Designing a minibinder against a ChsH2 zinc ribbon protein

A phenylalanine sits on a strand of the target, between a leucine and a threonine, with charged residues nearby. The target is a ChsH2 rubredoxin-like zinc ribbon domain-containing protein from a Candidatus Lokiarchaeota archaeon, and the binder is a helical protein of 77 residues. Every structure and outcome here is a computational prediction, and none comes from an experiment.

Target sequence: MTFIEKQTDPTAPTHWRGNMQADYFYSNGVAGDKLFKYIKNNDGFLATPCKKCNKVLFPPRMYCENCFEEIPEDQWIQVPATGTVRLFTIATINAHGEKMKEPKIMALINIDETDGALLGVINAKEWEKDYTDLKVKAIFKSKEEREGTLKDILYWNIIS

Starting binder: QKFHFEEEAIFFEIFLQQLRGNPENEKFINQQLSQLRRGRYSPEFIMKFLSAMIEYVEDEEIVEQIIDMMEEVKKNQ

Modelled complex:
Amino acid sequence: MTFIEKQTDPTAPTHWRGNMQADYFYSNGVAGDKLFKYIKNNDGFLATPCKKCNKVLFPPRMYCENCFEEIPEDQWIQVPATGTVRLFTIATINAHGEKMKEPKIMALINIDETDGALLGVINAKEWEKDYTDLKVKAIFKSKEEREGTLKDILYWNIIS
Amino acid sequence: QKFHFEEEAIFFEIFLQQLRGNPENEKFINQQLSQLRRGRYSPEFIMKFLSAMIEYVEDEEIVEQIIDMMEEVKKNQ
Repeated sequence: MTFIEKQTDPTAPTHWRGNMQADYFYSNGVAGDKLFKYIKNNDGFLATPCKKCNKVLFPPRMYCENCFEEIPEDQWIQVPATGTVRLFTIATINAHGEKMKEPKIMALINIDETDGALLGVINAKEWEKDYTDLKVKAIFKSKEEREGTLKDILYWNIIS
Repeated sequence: QKFHFEEEAIFFEIFLQQLRGNPENEKFINQQLSQLRRGRYSPEFIMKFLSAMIEYVEDEEIVEQIIDMMEEVKKNQ
């Protein structure tokens, strides 16, 4: 999965989804580049705690948008690549509208020790199971294969 | 805010693709409704899902469930 470069309108997925294949390429800014460099070399994530609102931002951000406070690099924290399934769906249709050979369990995963979330594929084949609230851990590519993107995460394993 | 990562919006688009591609799959639809009933999401996010689902779902009993849930979300906010 990749970041989507977007305007701030959360209700316009159909607008920027029109030519989505071309529009899914993003510029990541300085904070995103640091996260991806970290992922390339580590089985973990970075997050940025805002001292004013006490939110732990994920993905990491150099600036808290709610408090208008700069978050200096020395305040960035490392967090484990683990989380809890907030929401999931069983995907049988790919982004091109074609039926997939095998379903995928797509999950919105709350990242532990942060107030943020990440999309991931659950490594399971029980299509009728309720995956909500399960604890999961990201499984990464070997370090030699990593490109410094979210595609360095292969899938998420259930750990409880 | 120039470059924002919105996992919820991407998840919603994935869900919509599945809904459009799996017409009349009651099990899939009921599974999503069950998850939304847990209230772990913002009311705005839940309403966005329900509003989209009601446009594609044809089963009257499921449509009534969706309407009931929309009213419940509205009442609790």

Each candidate changes the binder and is compared with the best design so far.

What does Gln35Ile, in the second helix, do? Result: it is predicted to be neutral, and the starting design stays. Glutamine touches target Leu87 and Phe88 and hydrogen bonds to the Phe88 backbone. Isoleucine, in a shifted pose, keeps only the packing against Phe88, so that bond seems dispensable here.

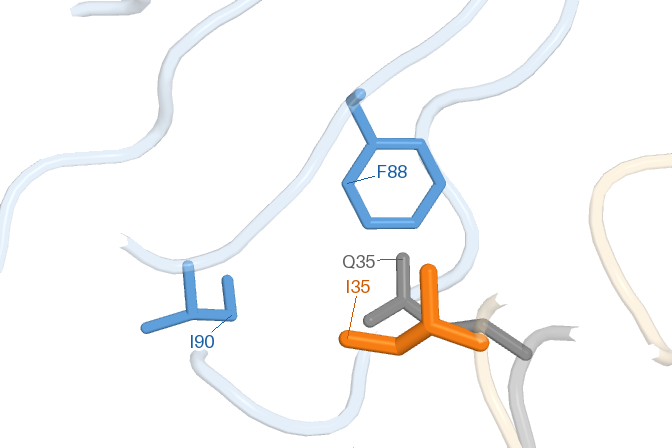
Gln35Ile near target Phe88 and Ile90, with the old binder laid onto the new pose, the old side chain gray, the new one orange and the target blue. In every panel, a dashed line is a polar contact in that particular model; a bond that most other predictions lack is treated as absent in the text.

How do Phe5Gln, in the opening loop, and Glu7Ala, in the first helix, fare? Result: predicted affinity rises, and both are kept. Position 5 has no lasting target contact either way. Glu7 lies against target Ala117, Leu118 and Leu119 and hydrogen bonds to the Leu119 backbone, whereas alanine only grazes the area. Removing a charge from this nonpolar patch may help, but neither change is tested alone.

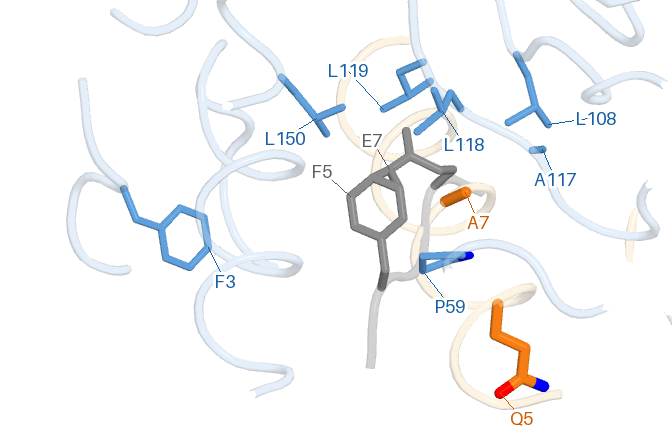
Glu7Ala and Phe5Gln, with target residues including Ala117, Leu118 and Leu119.

What about Glu6Thr, just before the first helix? Result: computed binding goes up, and threonine is carried forward. It gives up glutamate's contact with target Tyr24, while binder Ile14 gains one with target Leu119. The benefit may therefore be indirect.

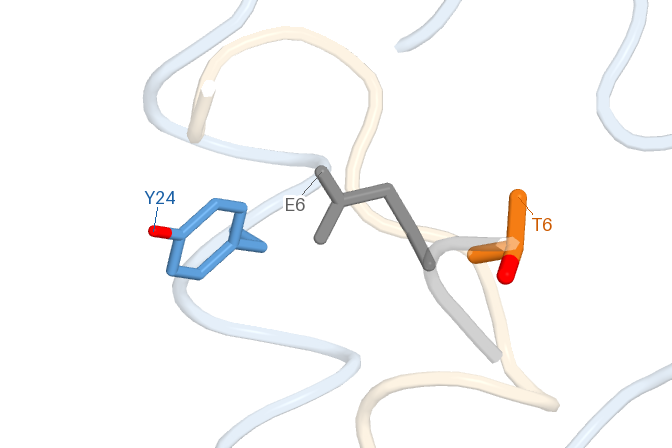
Glu6Thr near target Tyr24.

What follows from Ile10Gln and Gln18Asn, both in the first helix? Result: the pair comes out ahead in the prediction and is kept. Position 10 retains target Met20 but loses target Gln21. Asn18 preserves the packing against target Ala91 and Ile93 and the bonds to the backbone of Thr92 and Ile93, and adds a hydrogen bond to Thr92. The shorter amide plausibly fits this loop better, though position 10 may contribute.

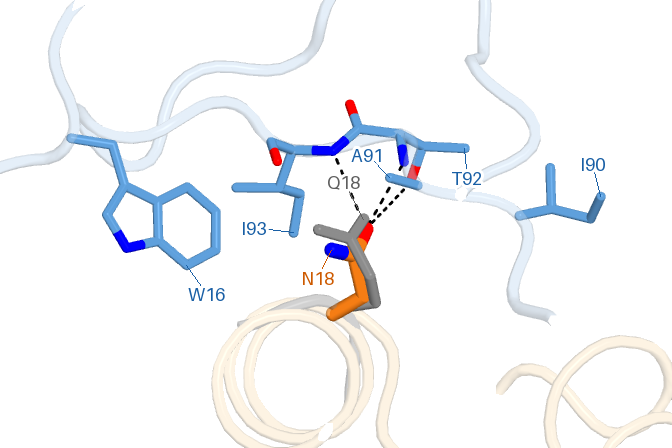
Gln18Asn beside target Ala91, Thr92 and Ile93.

How does the binder respond to Gln5Met and Asn18Trp? Result: predicted affinity falls sharply, and both are dropped. No reliable bound structure emerges. Gln5 only brushes target Tyr24, so the likelier cause is a bulky ring replacing the hydrogen-bonding amide at 18.

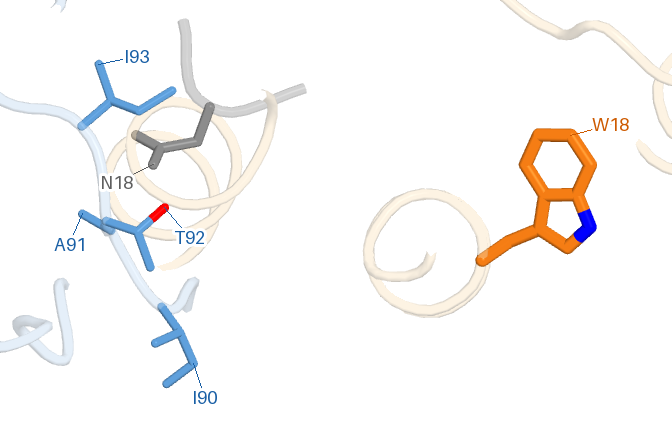
Asn18Trp laid onto the earlier pose, near target Ala91, Thr92 and Ile93.

What happens with Glu8Ala and Gln17Asn in the first helix, plus Gly39Thr after the second? Result: the set is predicted to be strongly deleterious and is discarded. The binder cannot be placed with confidence. Alanine cannot form Glu8's salt bridge to target Arg86, and threonine may strain a loop built around glycine. Gln17 only skims the target loop around Ile93, and the three effects cannot be separated.

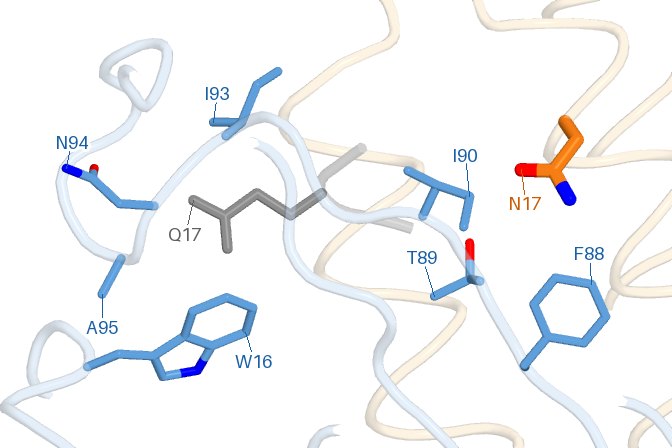
Gln17Asn laid onto the earlier pose, near target Ile93, Asn94 and Ala95.

What do Asn22Ile, in a loop, and Gln31Leu, in the second helix, bring? Result: the modelled interaction gets much weaker, so neither stays. As the pose shifts, position 22 moves from lightly touching target Thr92 and Ile93 to packing against Ile90. Position 31 leaves target Phe88 for Glu128 and Asp130, acidic neighbors that probably suit leucine poorly. Binder Glu8 also loses its packing against target Arg86.

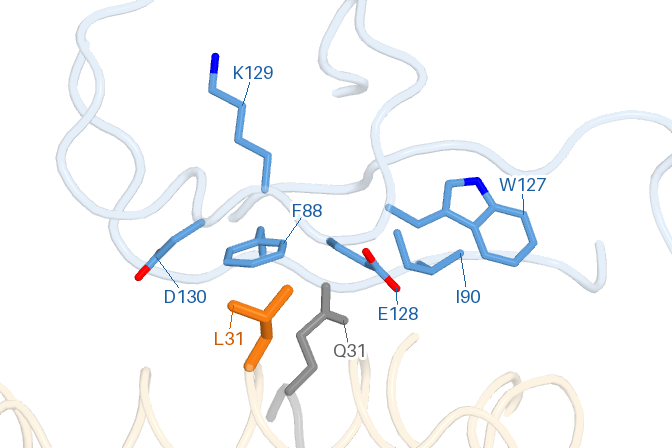
Gln31Leu with target Phe88, Glu128 and Asp130.

What if Glu8Ala is paired with Asn22Ala? Result: computed binding goes down, and the pair is set aside. The pose moves, Ala22 has no stable contact, and Ala8 merely grazes target Leu108. Losing the salt bridge to target Arg86 is the likeliest cost, since Asn22 makes only light contact.

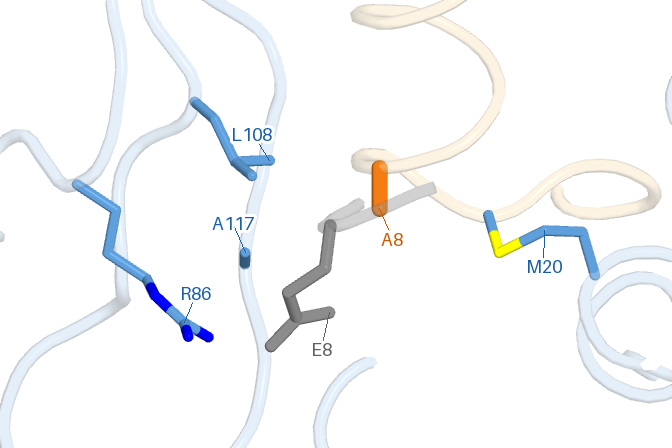
Glu8Ala near target Arg86 and Leu108.

How does Phe49Leu, in the third helix, compare? Result: it comes out behind in the prediction, and phenylalanine stays. The ring rests on target Leu87, which leucine scarcely reaches. Binder Phe11 and Gln35 also lose contacts, suggesting that the ring supports the surrounding interface.

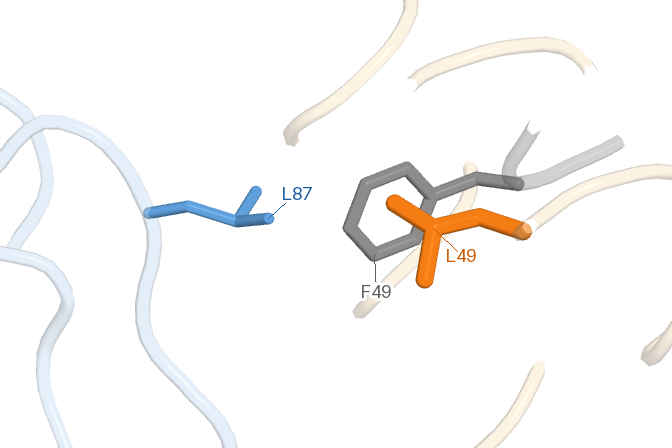
Phe49Leu beside target Leu87.

And Phe28Thr, in the second helix, with Phe49Trp? Result: predicted affinity falls steeply, and both are left behind. Position 28 touches target Thr89 only lightly either way. Tryptophan, despite its size, hardly meets target Leu87 in the shifted pose. Shape may matter more than bulk at 49, although losing Phe28 could also unsettle the binder's fold.

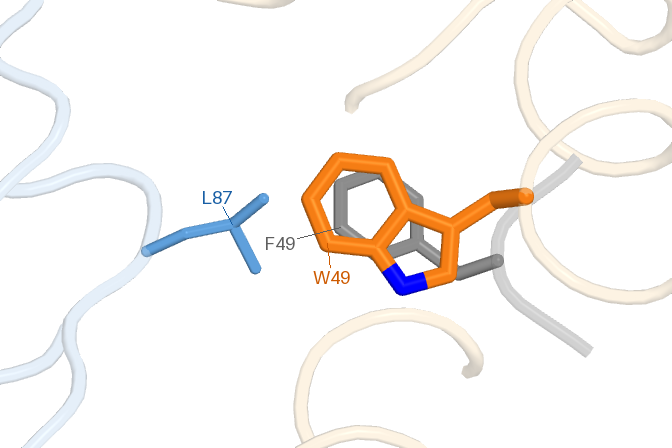
Phe49Trp beside target Leu87.

What comes of Gln17Asn with Tyr41Val, in a loop, and Ile66Ala, in the fourth helix? Result: the modelled interaction gets stronger, and all three are kept. The pose shifts, and Asn17 replaces glancing contacts with hydrogen bonds to the backbone of target Ile93 and Asn94. Val41 loses tyrosine's bond to the target Arg86 backbone but still lies against Arg86 and Leu87. Position 66 has no lasting target contact. The new bonds may explain the gain, and Asn17's earlier setback probably came from its companions.

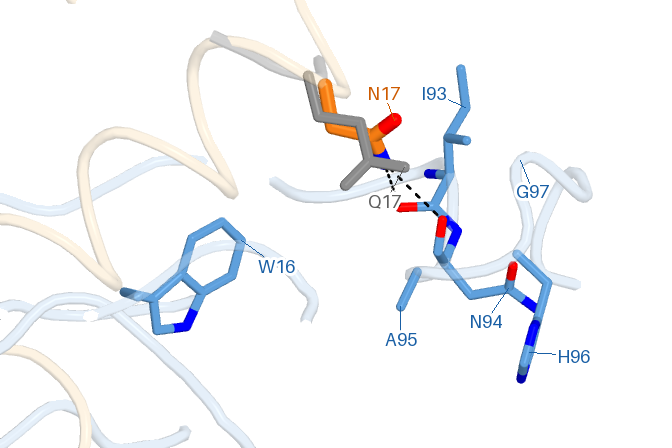
Gln17Asn beside target Ile93, Asn94 and Ala95.

What is the effect of Glu13Met, in the first helix, with Gly39Thr? Result: computed binding goes down sharply, and neither is adopted. No dependable pose is found. Neither original residue holds the target, so contacts do not explain this. Gly39Thr has now appeared in two large losses, hinting that the loop needs glycine's flexibility.

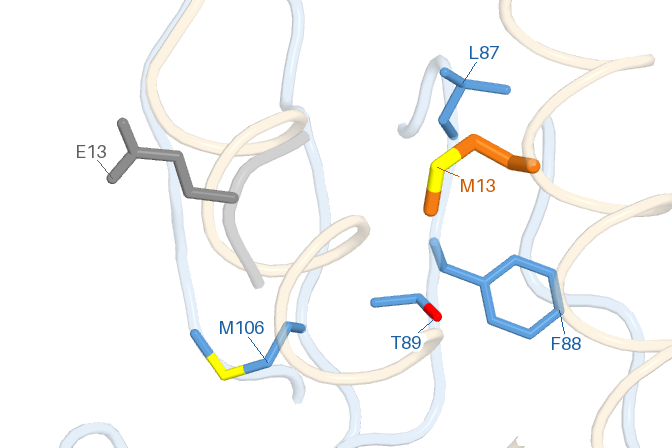
Glu13Met laid onto the earlier pose, with target Phe88, Thr89 and Met106.

What does Gln32Glu do in the second helix? Result: it is predicted to be highly deleterious, and glutamine stays. The model finds no convincing complex. Gln32 hydrogen bonds to target Thr89 and the Phe88 backbone. Glutamate has nearly the same shape but cannot donate a hydrogen bond, and probably brings an unpartnered charge against the strand.

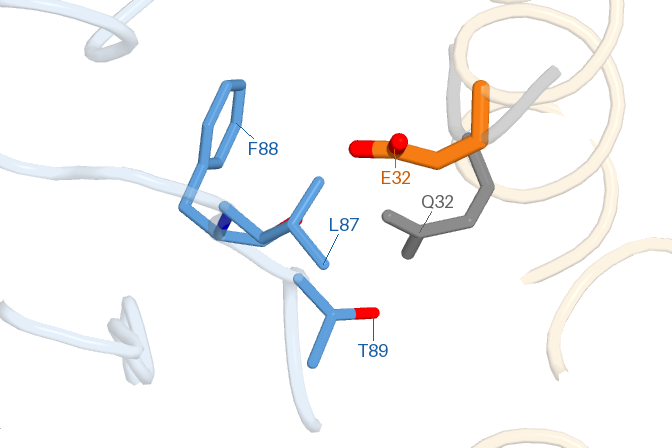
Gln32Glu laid onto the earlier pose, beside target Leu87, Phe88 and Thr89.

How do Glu8Asp, Phe11Gln and Gln31Met fare together? Result: they come out far behind in the prediction and are dropped. The binding pose becomes uncertain. Phe11 lies among target Leu87, Phe88, Thr89, Ala107, Leu108 and Leu119, a largely nonpolar bed that should suit glutamine poorly. The shorter acid at 8 and the replacement of Gln31, which touches target Phe88, may add to the loss.

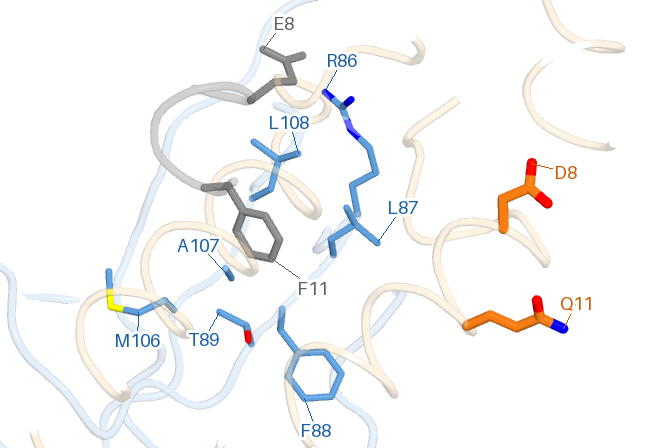
Phe11Gln and Glu8Asp laid onto the earlier pose, with target Arg86, Leu87, Phe88 and Leu108.

What about Ile14Val, in the first helix, and Phe45Leu, in the third? Result: predicted affinity holds about level, and the best design so far stands. Val14 keeps target Met106 and trades Leu119 for Trp16, while Leu45 loosens the contact with target Leu87. Smaller nonpolar side chains seem tolerated, at least together.

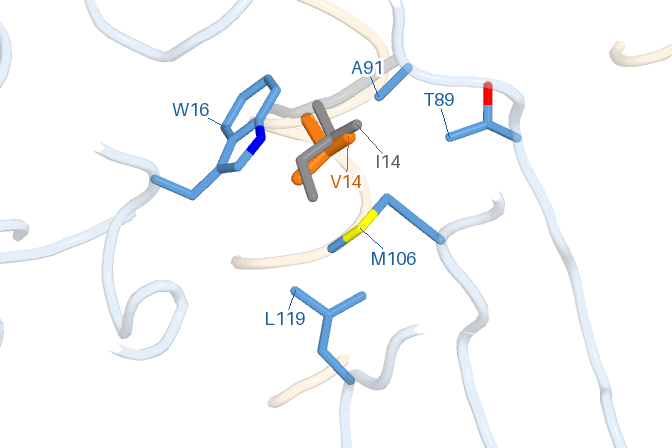
Ile14Val with target Trp16, Met106 and Leu119.

What happens with Gln1Leu, at the chain's start, and Gln35Glu? Result: the modelled interaction gets far weaker, and both are discarded. No trustworthy pose remains. Gln1 touches target Thr149, and Gln35 lies against target Leu87, Phe88 and Thr132. Since isoleucine was tolerated at 35 earlier, the new charge is a likelier culprit than the lost backbone bond, though Leu1 may share the blame.

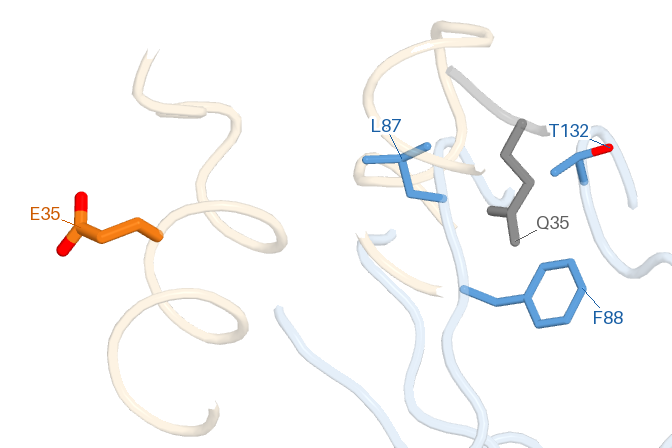
Gln35Glu laid onto the earlier pose, beside target Leu87, Phe88 and Thr132.

The best design overall carries Phe5Gln, Glu6Thr, Glu7Ala, Ile10Gln, Gln17Asn, Gln18Asn, Tyr41Val and Ile66Ala. Its predicted binding is far stronger than the starting design's, and its interface is modelled with confidence.

Final binder: QKFHQTAEAQFFEIFLNNLRGNPENEKFINQQLSQLRRGRVSPEFIMKFLSAMIEYVEDEEIVEQAIDMMEEVKKNQ

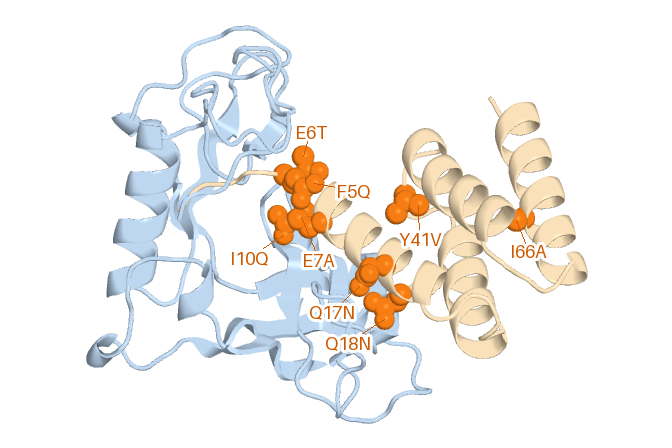
The final complex, with the target pale blue, the binder pale orange and the changed side chains as orange spheres.

The predictions favor a nonpolar center, with binder Phe11 between target Leu87 and Leu119, a nonpolar side chain at 14 against target Met106, a small one at 7, and phenylalanine at 49. They favor neutral side chains beside target Phe88, especially glutamine at binder position 32, and short amides at 17 and 18 to bond with the target loop from Thr92 to Asn94. Around the rim, binder Glu8, Lys27, Arg38 and Arg40 pair with target Arg86, Glu128, Asp130 and Asp133 respectively, though only the first pairing is probed.

The clearest thing to avoid is glutamate at binder position 32. On the evidence of combined changes, the predictions also disfavor an acid at 35, a polar residue at 11, a bulky one at 18, leucine at 31, and giving up Glu8 or Gly39.